# An antibody Fv against Shimia PqqD

The starting design is an antibody Fv that sits against helices and adjoining loops of coenzyme PQQ synthesis protein D (PqqD) from Shimia.

Target: MKNVGYQNASLCWQAARECSVETNSKGAILTERACGTRHYLNATAAIVYLLCDKCHSTEDIAGFIAEQFSLENLPIDDVQGALDQLQAKGLIQRG

Starting design: VH: QVQLKESGPGLVAPSQSLSITCTVSGFSLTSYADHWVRQPPGKGLEWLGVIFTKGLTFYNSALMSRVSISKDNSKSQVFLKMKSLQTDDTAMYYCARDDLPPRGGRSNFEYWGQGTSVTVSS VL: QAVVTQESALTTSPGETVTLTCRSSTGAVTTIHYANWVQEKPDHLFTGLIGGTSKRFPGVPARFSGSLIGDKAALTITGAQTEDEAIYFCALLYNGQWVFGGGTKLTVL

Computed backbone of the complex, before any changes:
């Protein structure tokens, strides 16, 4: 990673299971490859999930959303809520 | 060294589809996002869309019915497809790397390719 | 759709300070617009300078600075050099949509 000198992987989020992803205007449908279980994510949760790529911490995800949607404040609480739900489903983990 | 290089068809007939490939080196598409931007002759730059590390995309709302961005991380390639071309789609087409944000402010247009010229003419 | 307006051309001399501006048709430019500045040199050589209003990319000379001045985003070159002769574009973010200005041709004589 050329632009990052050091990345603390324990602060970054990543997928915990292999899933296929189908996106639409209302969010996403994830299908676990191992068992075929389907998860329905709203638009916010879908964006958060797709940023769990080993490169983004909670604050980085909130910063992305603030930039993308022109928010004056970081939506930390909303992002944490989405991360909590995804983690409770076993879909994401800390690095 | 970071490099991006666009490759496209040059000349396209009206109503046909456009495919342009951006080949990158010096960085991984699993760690950076890529934008597409075009510049019609004598005009300013027009943002077309972006694709992020795990395939999340956003598009220029005025063009989203005609534009699709995809990538192949293992081949270090990003693809722009546009359908239903008209003469006003004539432009230079560029890809540009988006710097991911773990350590500060973000650039959304840090490194650029040299562009590829597309002319839409019968 | 928002229109982003820049000076069409400016002339400065080596060693002088010059400021380029970036205005939004929707009102004041603020930090929520995440102003970016991009330099184009001959033969389509584009390089990003500034993102997020004021953050220089690694390797960008310190003479380039970004700020908000009044209702506009601004790129200031403190101590312009002859190699700074280029076209400078700004881009503003509106609810997930990037809009570029028309570019400013900077001449350094």
């Amino acid at each position: 990673m050329k632009n990052v000198g050091y990345q603390n992987a324990s602060l970054c989020w990543q997928a915990a299971r292999e899933c296929s992803v189908e996106t639409n205007s209302k969010g996403a449908i994830l299908t676990e490859r191992a068992c075929g279980t389907r998860h329905y994510l709203n638009a916010t949760a879908a964006i958060v999930y797709l940023l769990c790529d080993k490169c983004h911490s909670t604050e980085d995800i909130a910063g992305f959303i603030a930039e993308q949607f022109s928010l004056e404040n970081l939506p930390i609480d909303d992002v944490q809520g989405a991360l909590d739900q995804l983690q409770a489903k076993g879909l994401i983990q800390r690095g | 060294q970071v490099q991006l290089k666009e490759s496209g068809p040059g000349l396209v007939a009206p109503s046909q589809s456009l495919s342009i490939t951006c080949t990158v080196s010096g960085f991984s598409l699993t760690s950076y996002a890529d934008h597409w931007v075009r510049q019609p002759p004598g005009k300013g730059l027009e943002w077309l869309g972006v694709i992020f590390t795990k395939g999340l995309t956003f598009y220029n709302s005025a063009l989203m019915s005609r534009v699709s961005i995809s990538k192949d991380n293992s081949k270090s390639q990003v693809f722009l497809k546009m359908k239903s071309l008209q003469t006003d789609d004539t432009a230079m087409y560029y890809c540009a790397r988006d710097d991911l944000p773990p350590r500060g402010g973000r650039s959304n247009f840090e490194y650029w390719g040299q562009g590829t010229s597309v002319t839409v003419s019968s | 759709q928002a229109v982003v307006t820049q000076e069409s051309a400016l002339t400065t001399s080596p060693g002088e300070t010059v400021t380029l501006t970036c205005r939004s048709s929707t009102g004041a430019v603020t930090t929520i617009h995440y102003a970016n500045w991009v330099q184009e040199k001959p033969d389509h050589l584009f390089t990003g300078l500034i993102g997020g209003t004021s953050k220089r990319f690694p390797g960008v000379p310190a003479r380039f600075s970004g700020s908000l001045i009044g209702d506009k985003a601004a790129l200031t070159i403190t101590g312009a050099q002859t190699e700074d002769e280029a076209i400078y574009f700004c881009a503003l973010l509106y609810n997930g949509q990037w809009v570029f200005g028309g570019g400013t041709k900077l001449t350094v004589l």

Numbering runs sequentially along each chain. Binder residues carry VH or VL, and all others belong to the target.

In CDR-H2, VH Phe52, VH Leu56 and VH Phe58 together cover a hydrophobic patch of Ile47, Leu50 and Phe64. CDR-H3 and the VL loops surround Glu67, while CDR-L3 hydrogen-bonds to Gln68 and Ser70.

All structures and outcomes here are computed, with no experimental confirmation. Each mutant is made from, and compared with, the best design so far, called the baseline.

## VH Y32R, P101M and R103Y

VH Tyr32 has no steady contact, VH Pro101 touches His56, and VH Arg103 touches Tyr6. Are these mutations beneficial, detrimental or neutral?

Detrimental, by prediction. VH Arg32 reaches Cys55 and His56, VH Met101 takes over Tyr6, and VH Tyr103 finds no steady partner. The pose shifts and loses hydrogen bonds to Asp53 and Glu67, which may outweigh the gains.

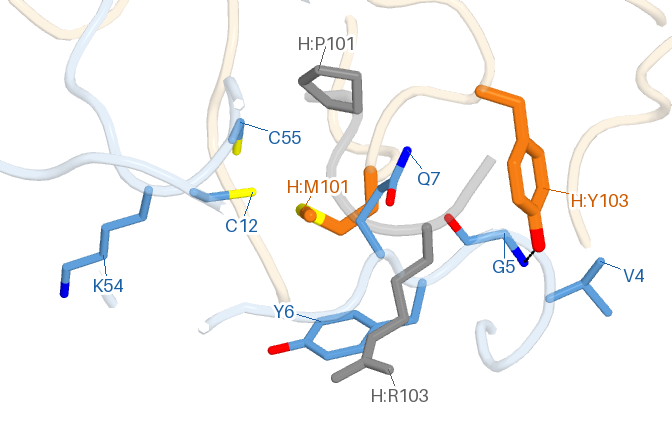
VH P101M and R103Y appear near Tyr6 and Cys55, with old side chains gray, new ones orange and target residues blue. These views use one predicted model apiece and draw its polar contacts as dashes; the description keeps to bonds found in a majority of the models.

## VH L100M and N108A, VL G96P

VH Leu100 grazes His56, VH Asn108 hydrogen-bonds to Glu67, and VL Gly96 shares a backbone hydrogen bond with Gln68. Should this mutant bind worse?

Yes, far worse in the prediction, with no reliable pose. Proline lacks a backbone NH and could disrupt the Gln68 bond, although the mutations cannot be judged separately.

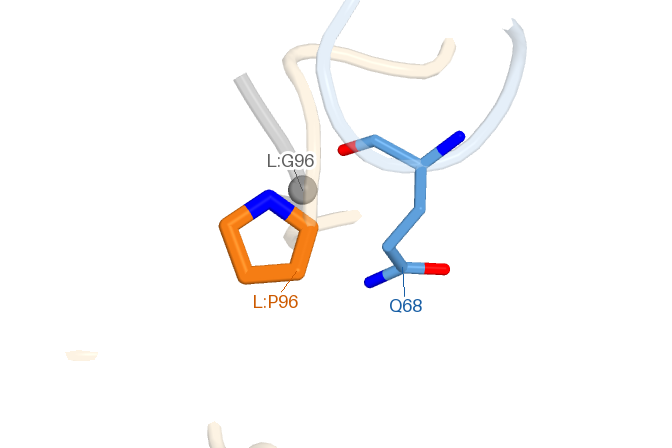
VL G96P is overlaid on the baseline pose beside Gln68.

## VH L56G and P101M, VL Y34R

VH Leu56 covers Ile47, Leu50 and Phe64, VH Pro101 touches His56, and VL Tyr34 rests against Glu67. Would you keep this mutant or drop it?

Drop it; predicted binding suffers greatly. No dependable pose emerges. Stripping leucine from the hydrophobic patch is one plausible cause.

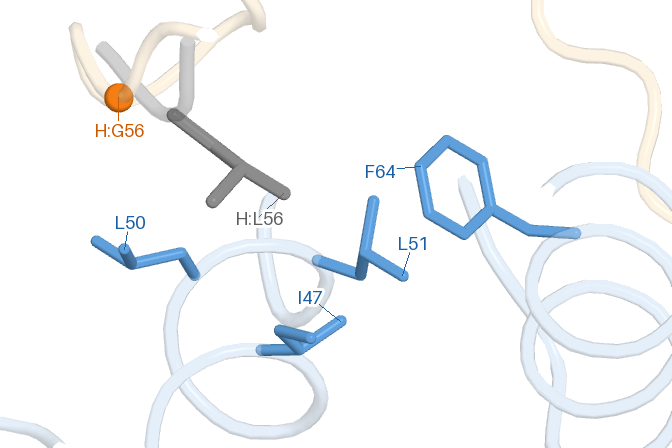
VH L56G is overlaid near Ile47, Leu50, Leu51 and Phe64.

## VH D98E

VH Asp98, in CDR-H3, makes no steady target contact. Is glutamate better, worse or the same?

Far better, as modelled, and this becomes the baseline. VH Glu98 has no steady contact either, but VH Leu56 gains Leu51 and VH Pro101 gains Asp60. Direct contacts do not explain the gain; the longer side chain may reposition the loop.

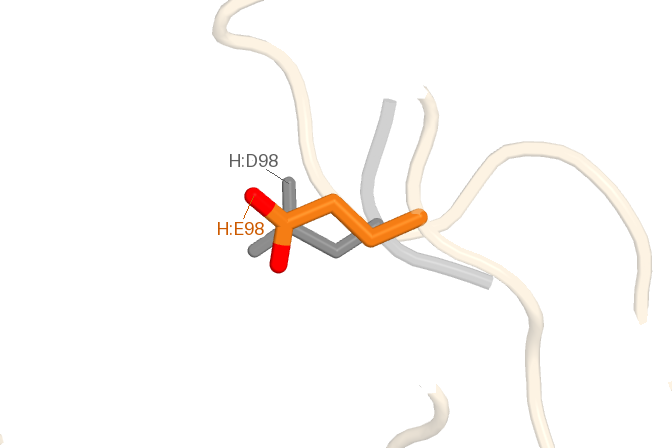
VH D98E is shown with no target residue close enough to draw.

## VH L56D, F58L and L100M

VH Leu56 covers the hydrophobic patch, VH Phe58 meets Phe64 and Gln68, and VH Leu100 touches Cys55 and His56. Do these mutations help, hurt or do neither?

They are predicted to hurt severely, leaving the pose uncertain. Burying aspartate among nonpolar residues is probably costly, and losing the aromatic ring may contribute.

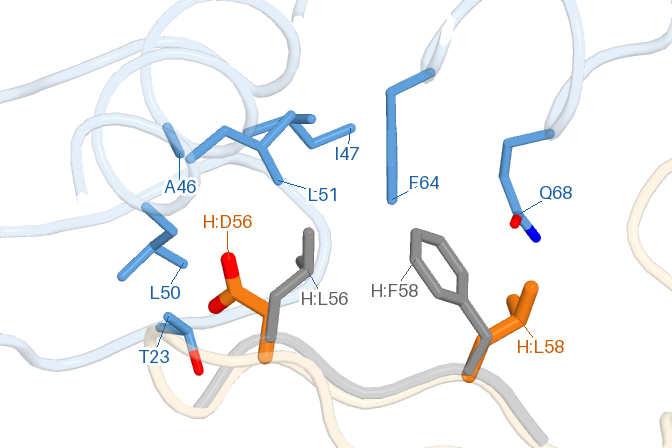
VH L56D and F58L are overlaid near Ile47, Leu50, Phe64 and Gln68.

## VL G96A

VL Gly96 holds Gln68 backbone to backbone. Should adding a methyl group weaken binding?

Yes, computed binding is worse. VL Ala96 keeps the bond and touches Phe69, but the pose shifts and VH Phe58 leaves Phe64. That rearrangement may cost more than the new contact returns.

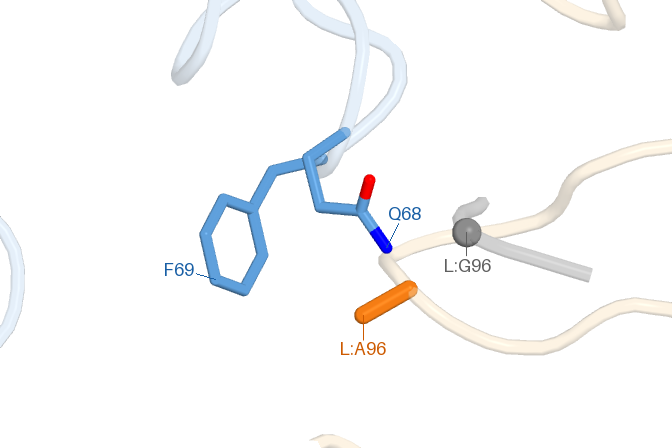
VL G96A is shown with Gln68 and Phe69.

## VL G96R

The same glycine, bonded to Gln68, now becomes a long, charged residue. Would you keep this one?

Keep it; predicted binding improves, making it the baseline. VL Arg96 preserves the backbone bond and lies against both Gln68 and Phe69. Its flexible chain plausibly adds packing without the shift seen with alanine.

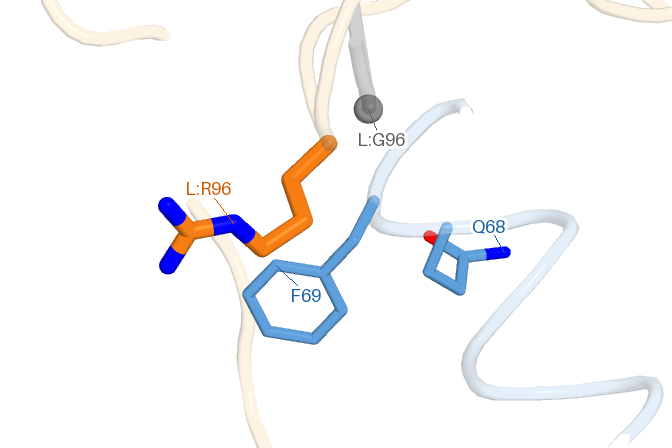
VL G96R is shown with Gln68 and Phe69.

## VH F27V, K54Y and R106L

VH Phe27 has no steady contact, VH Lys54 touches Tyr49, Leu50 and Asp53, and VH Arg106 forms a salt bridge with Glu67. Is the mutant better, worse or the same?

Far worse, by prediction. In a shifted pose, VH Tyr54 meets Leu51 and Phe64, VH Leu106 touches Glu67 without pairing charges, and VH Val27 stays uninvolved. Removing positive charges beside acidic residues may be responsible.

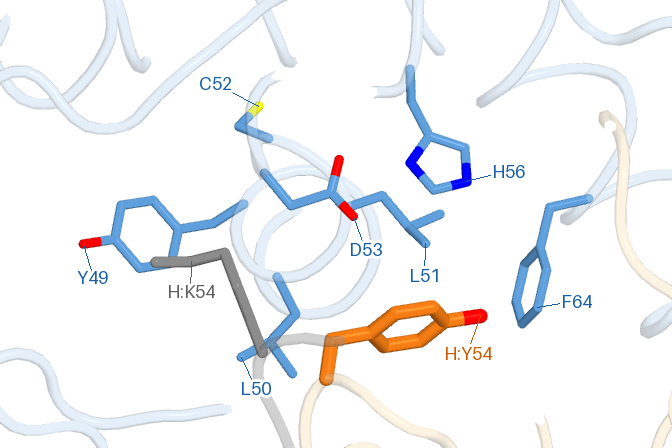
VH K54Y appears among Tyr49, Leu50, Leu51, Asp53 and Phe64.

## VH S31P, VL Y34H and R96P

VH Ser31 brushes Cys55, VL Tyr34 contacts Glu67, and VL Arg96 engages Gln68 and Phe69. Is this combination beneficial, detrimental or neutral?

Strongly detrimental, as computed, with no convincing pose. Proline at VL 96 is again a suspect, though again it does not come alone.

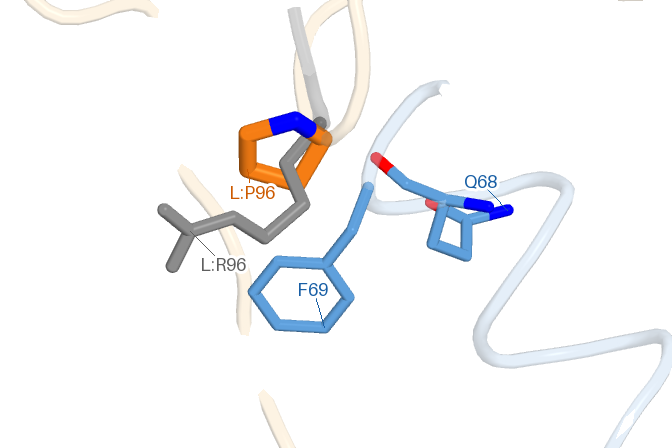
VL R96P is overlaid beside Gln68 and Phe69.

## VH L29H and A33G, VL F57N

VH Leu29 and VH Ala33 in CDR-H1, like VL Phe57 in CDR-L2, have no steady target contact. Should this mutant bind worse?

No, it is expected to bind better and becomes the baseline. The new residues also lack steady contacts. VH Ser31 takes over the Asp53 hydrogen bond from VH Thr53 and settles against Cys55, while VH Arg106 loses its salt bridge. Loop adjustment seems likely, but no single mutation can take credit.

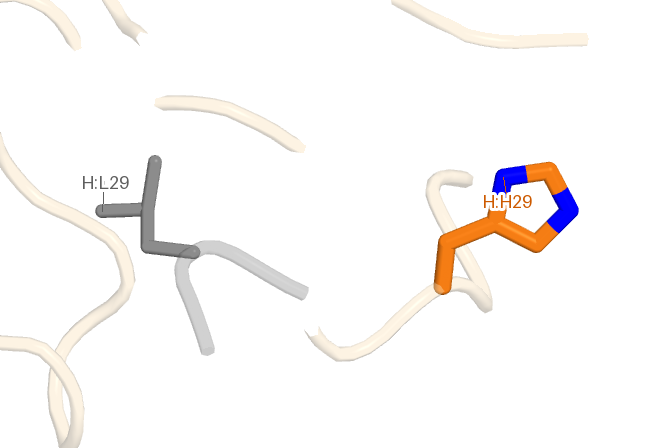
VH L29H is shown with no target residue in drawing range.

## VH S31T and K54R, VL I32M

VH Ser31 engages Asp53 and Cys55, VH Lys54 touches Leu50 and Asp53, and VL Ile32 touches Glu72. Would you keep or drop this mutant?

Either way; predicted binding hardly moves, so the baseline stays. VH Arg54 adds hydrogen bonds to Tyr49 and VL Met32 adds Ser70 and Leu71, but VH Thr31 lacks the Asp53 bond. Gains and losses may cancel.

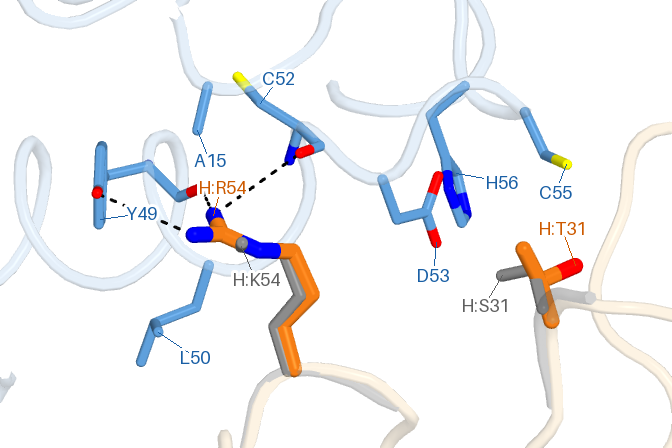
VH K54R and S31T appear with Tyr49, Leu50, Asp53 and Cys55.

## VL L93Y

VL Leu93, in CDR-L3, rests against Glu67. Is tyrosine better, worse or the same?

Far worse, as modelled. Yet VL Tyr93 retains Glu67 and adds hydrogen bonds to Gln68, so the contacts do not explain the result. The ring may be too bulky here.

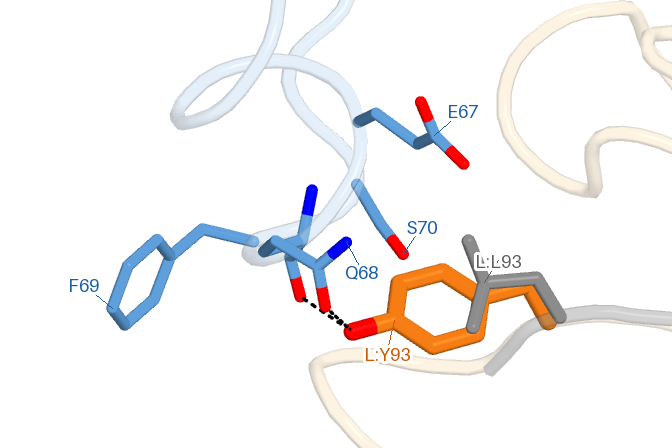
VL L93Y appears with Glu67, Gln68, Phe69 and Ser70.

## VL R96L

VL Arg96 bonds to the Gln68 backbone and lies along Gln68 and Phe69. Is leucine helpful, harmful or neutral?

Very harmful, by prediction, and no trustworthy pose remains. A branched, nonpolar side chain may fit poorly where arginine can bend and leave its tip in water.

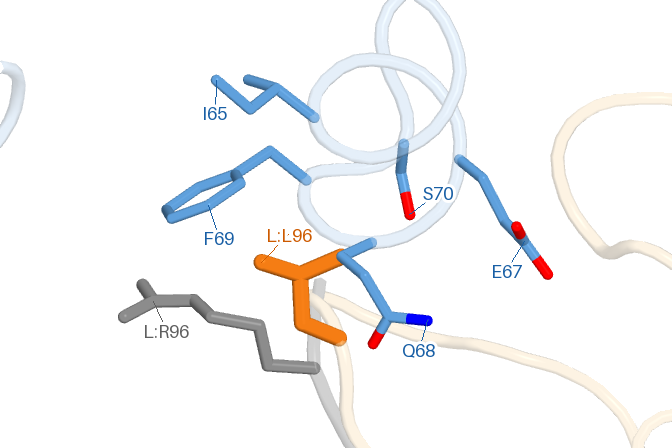
VL R96L is overlaid near Glu67, Gln68 and Phe69.

## VH S31W, K54E and S107I

VH Ser31 contacts Asp53 and Cys55, VH Lys54 contacts Leu50 and Asp53, and VH Ser107 has no steady partner. Should binding weaken?

Yes, predicted binding falls sharply. VH Trp31 reaches Leu51, His56 and Phe64 but gives up the Asp53 bond, VH Glu54 sits near the like-charged Asp53, and VH Ile107 remains uninvolved. Repulsion and crowding could both contribute.

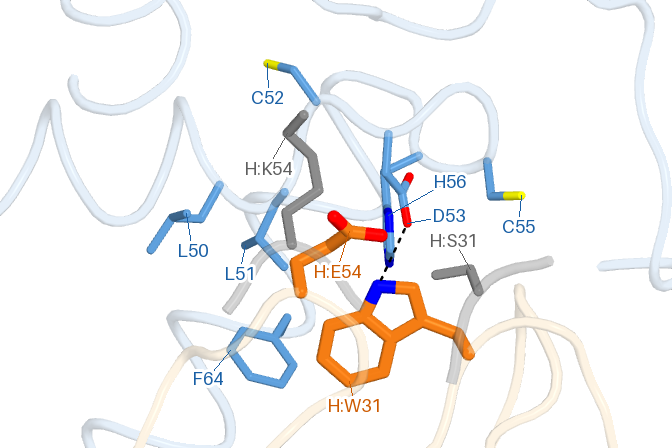
VH K54E and S31W appear with Leu50, Asp53, His56 and Phe64.

## VH S31R

VH Ser31 hydrogen-bonds to Asp53 and touches Cys55. Would you keep an arginine here?

Drop it; computed binding suffers greatly. VH Arg31 hydrogen-bonds to His56 and the Cys55 backbone instead of pairing with Asp53. Despite its complementary charge, it is probably too long for serine's role.

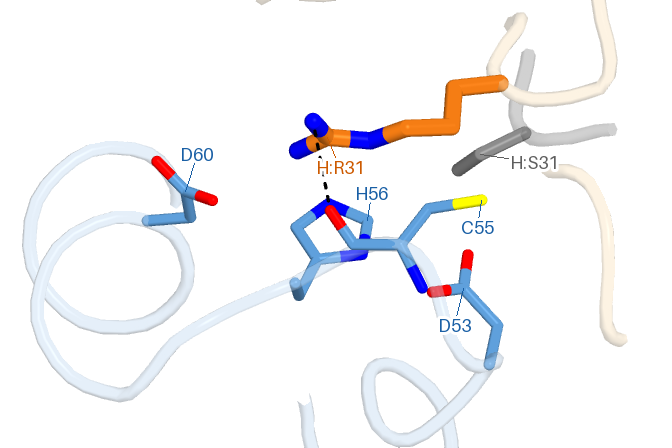
VH S31R appears with Asp53, Cys55, His56 and Asp60.

## VH N108R

VH Asn108, in CDR-H3, hydrogen-bonds to Glu67. Is arginine better, worse or the same?

About the same, by prediction, and the baseline stays. VH Arg108 forms a salt bridge with Glu67, perhaps just exchanging one polar interaction for another of similar worth.

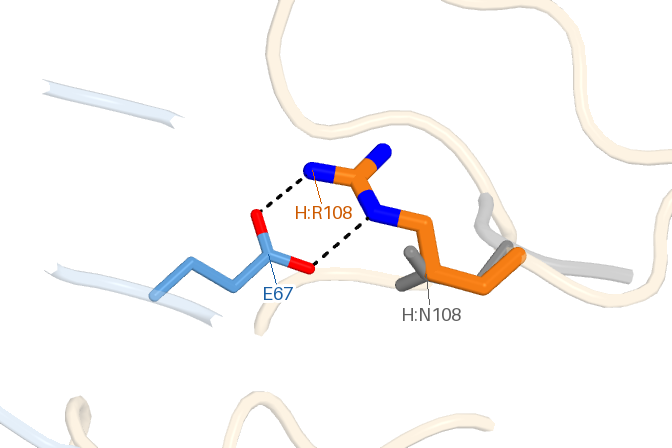
VH N108R is shown beside Glu67.

## VL L93A

VL Leu93, which leans on Glu67, loses most of its side chain. Is that beneficial, detrimental or neutral?

Detrimental, as modelled. VL Ala93 only grazes Ser70, and VH Phe58 loses Phe64. Together with the tyrosine mutant, this suggests that a medium-sized side chain fits best.

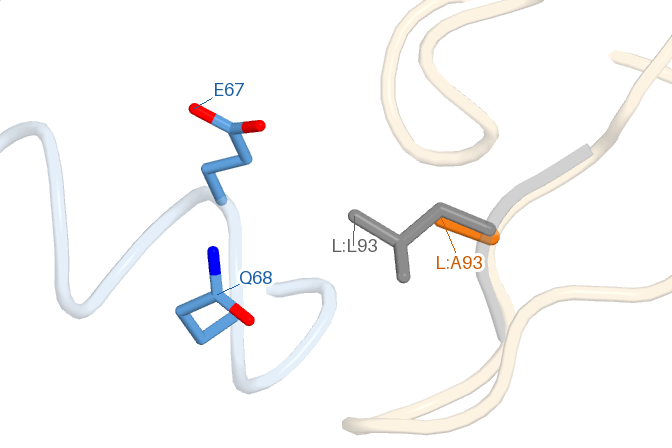
VL L93A is shown with Glu67 and Gln68.

## What PqqD wants from a binder

The best design carries VH L29H, A33G and D98E with VL F57N and G96R. It has a confidently modelled interface and is predicted to bind far better than the start.

Final design: VH: QVQLKESGPGLVAPSQSLSITCTVSGFSHTSYGDHWVRQPPGKGLEWLGVIFTKGLTFYNSALMSRVSISKDNSKSQVFLKMKSLQTDDTAMYYCAREDLPPRGGRSNFEYWGQGTSVTVSS VL: QAVVTQESALTTSPGETVTLTCRSSTGAVTTIHYANWVQEKPDHLFTGLIGGTSKRNPGVPARFSGSLIGDKAALTITGAQTEDEAIYFCALLYNRQWVFGGGTKLTVL

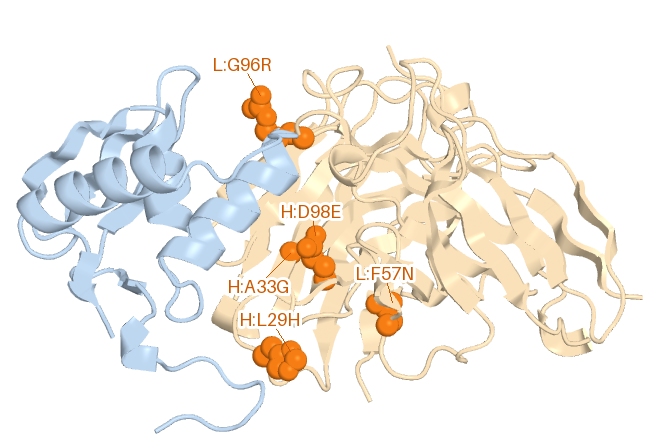
The whole complex shows the target in pale blue and the binder in pale orange, with mutated side chains as orange spheres.

The predictions favor hydrophobic cover for Ile47, Leu50 and Phe64, supplied by VH Phe52, VH Leu56 and VH Phe58, although none is tested alone. Beside Asp53, they favor a small hydrogen-bonding residue at VH 31 and, less certainly, a positive one at VH 54.

Around Glu67, they favor leucine at VL 93, alongside the retained VL Tyr34, and accept asparagine or arginine at VH 108. At VL 96, arginine does best, combining the Gln68 backbone bond with packing against Gln68 and Phe69. Positions without steady contacts matter too, most clearly glutamate at VH 98.

The predictions argue against alanine or leucine at VL 96, tyrosine or alanine at VL 93, and bulky residues at VH 31. Combined mutants also cast doubt on proline at VL 96, glycine or aspartate at VH 56, and glutamate at VH 54. On this surface, extra contacts alone do not ensure better predicted binding.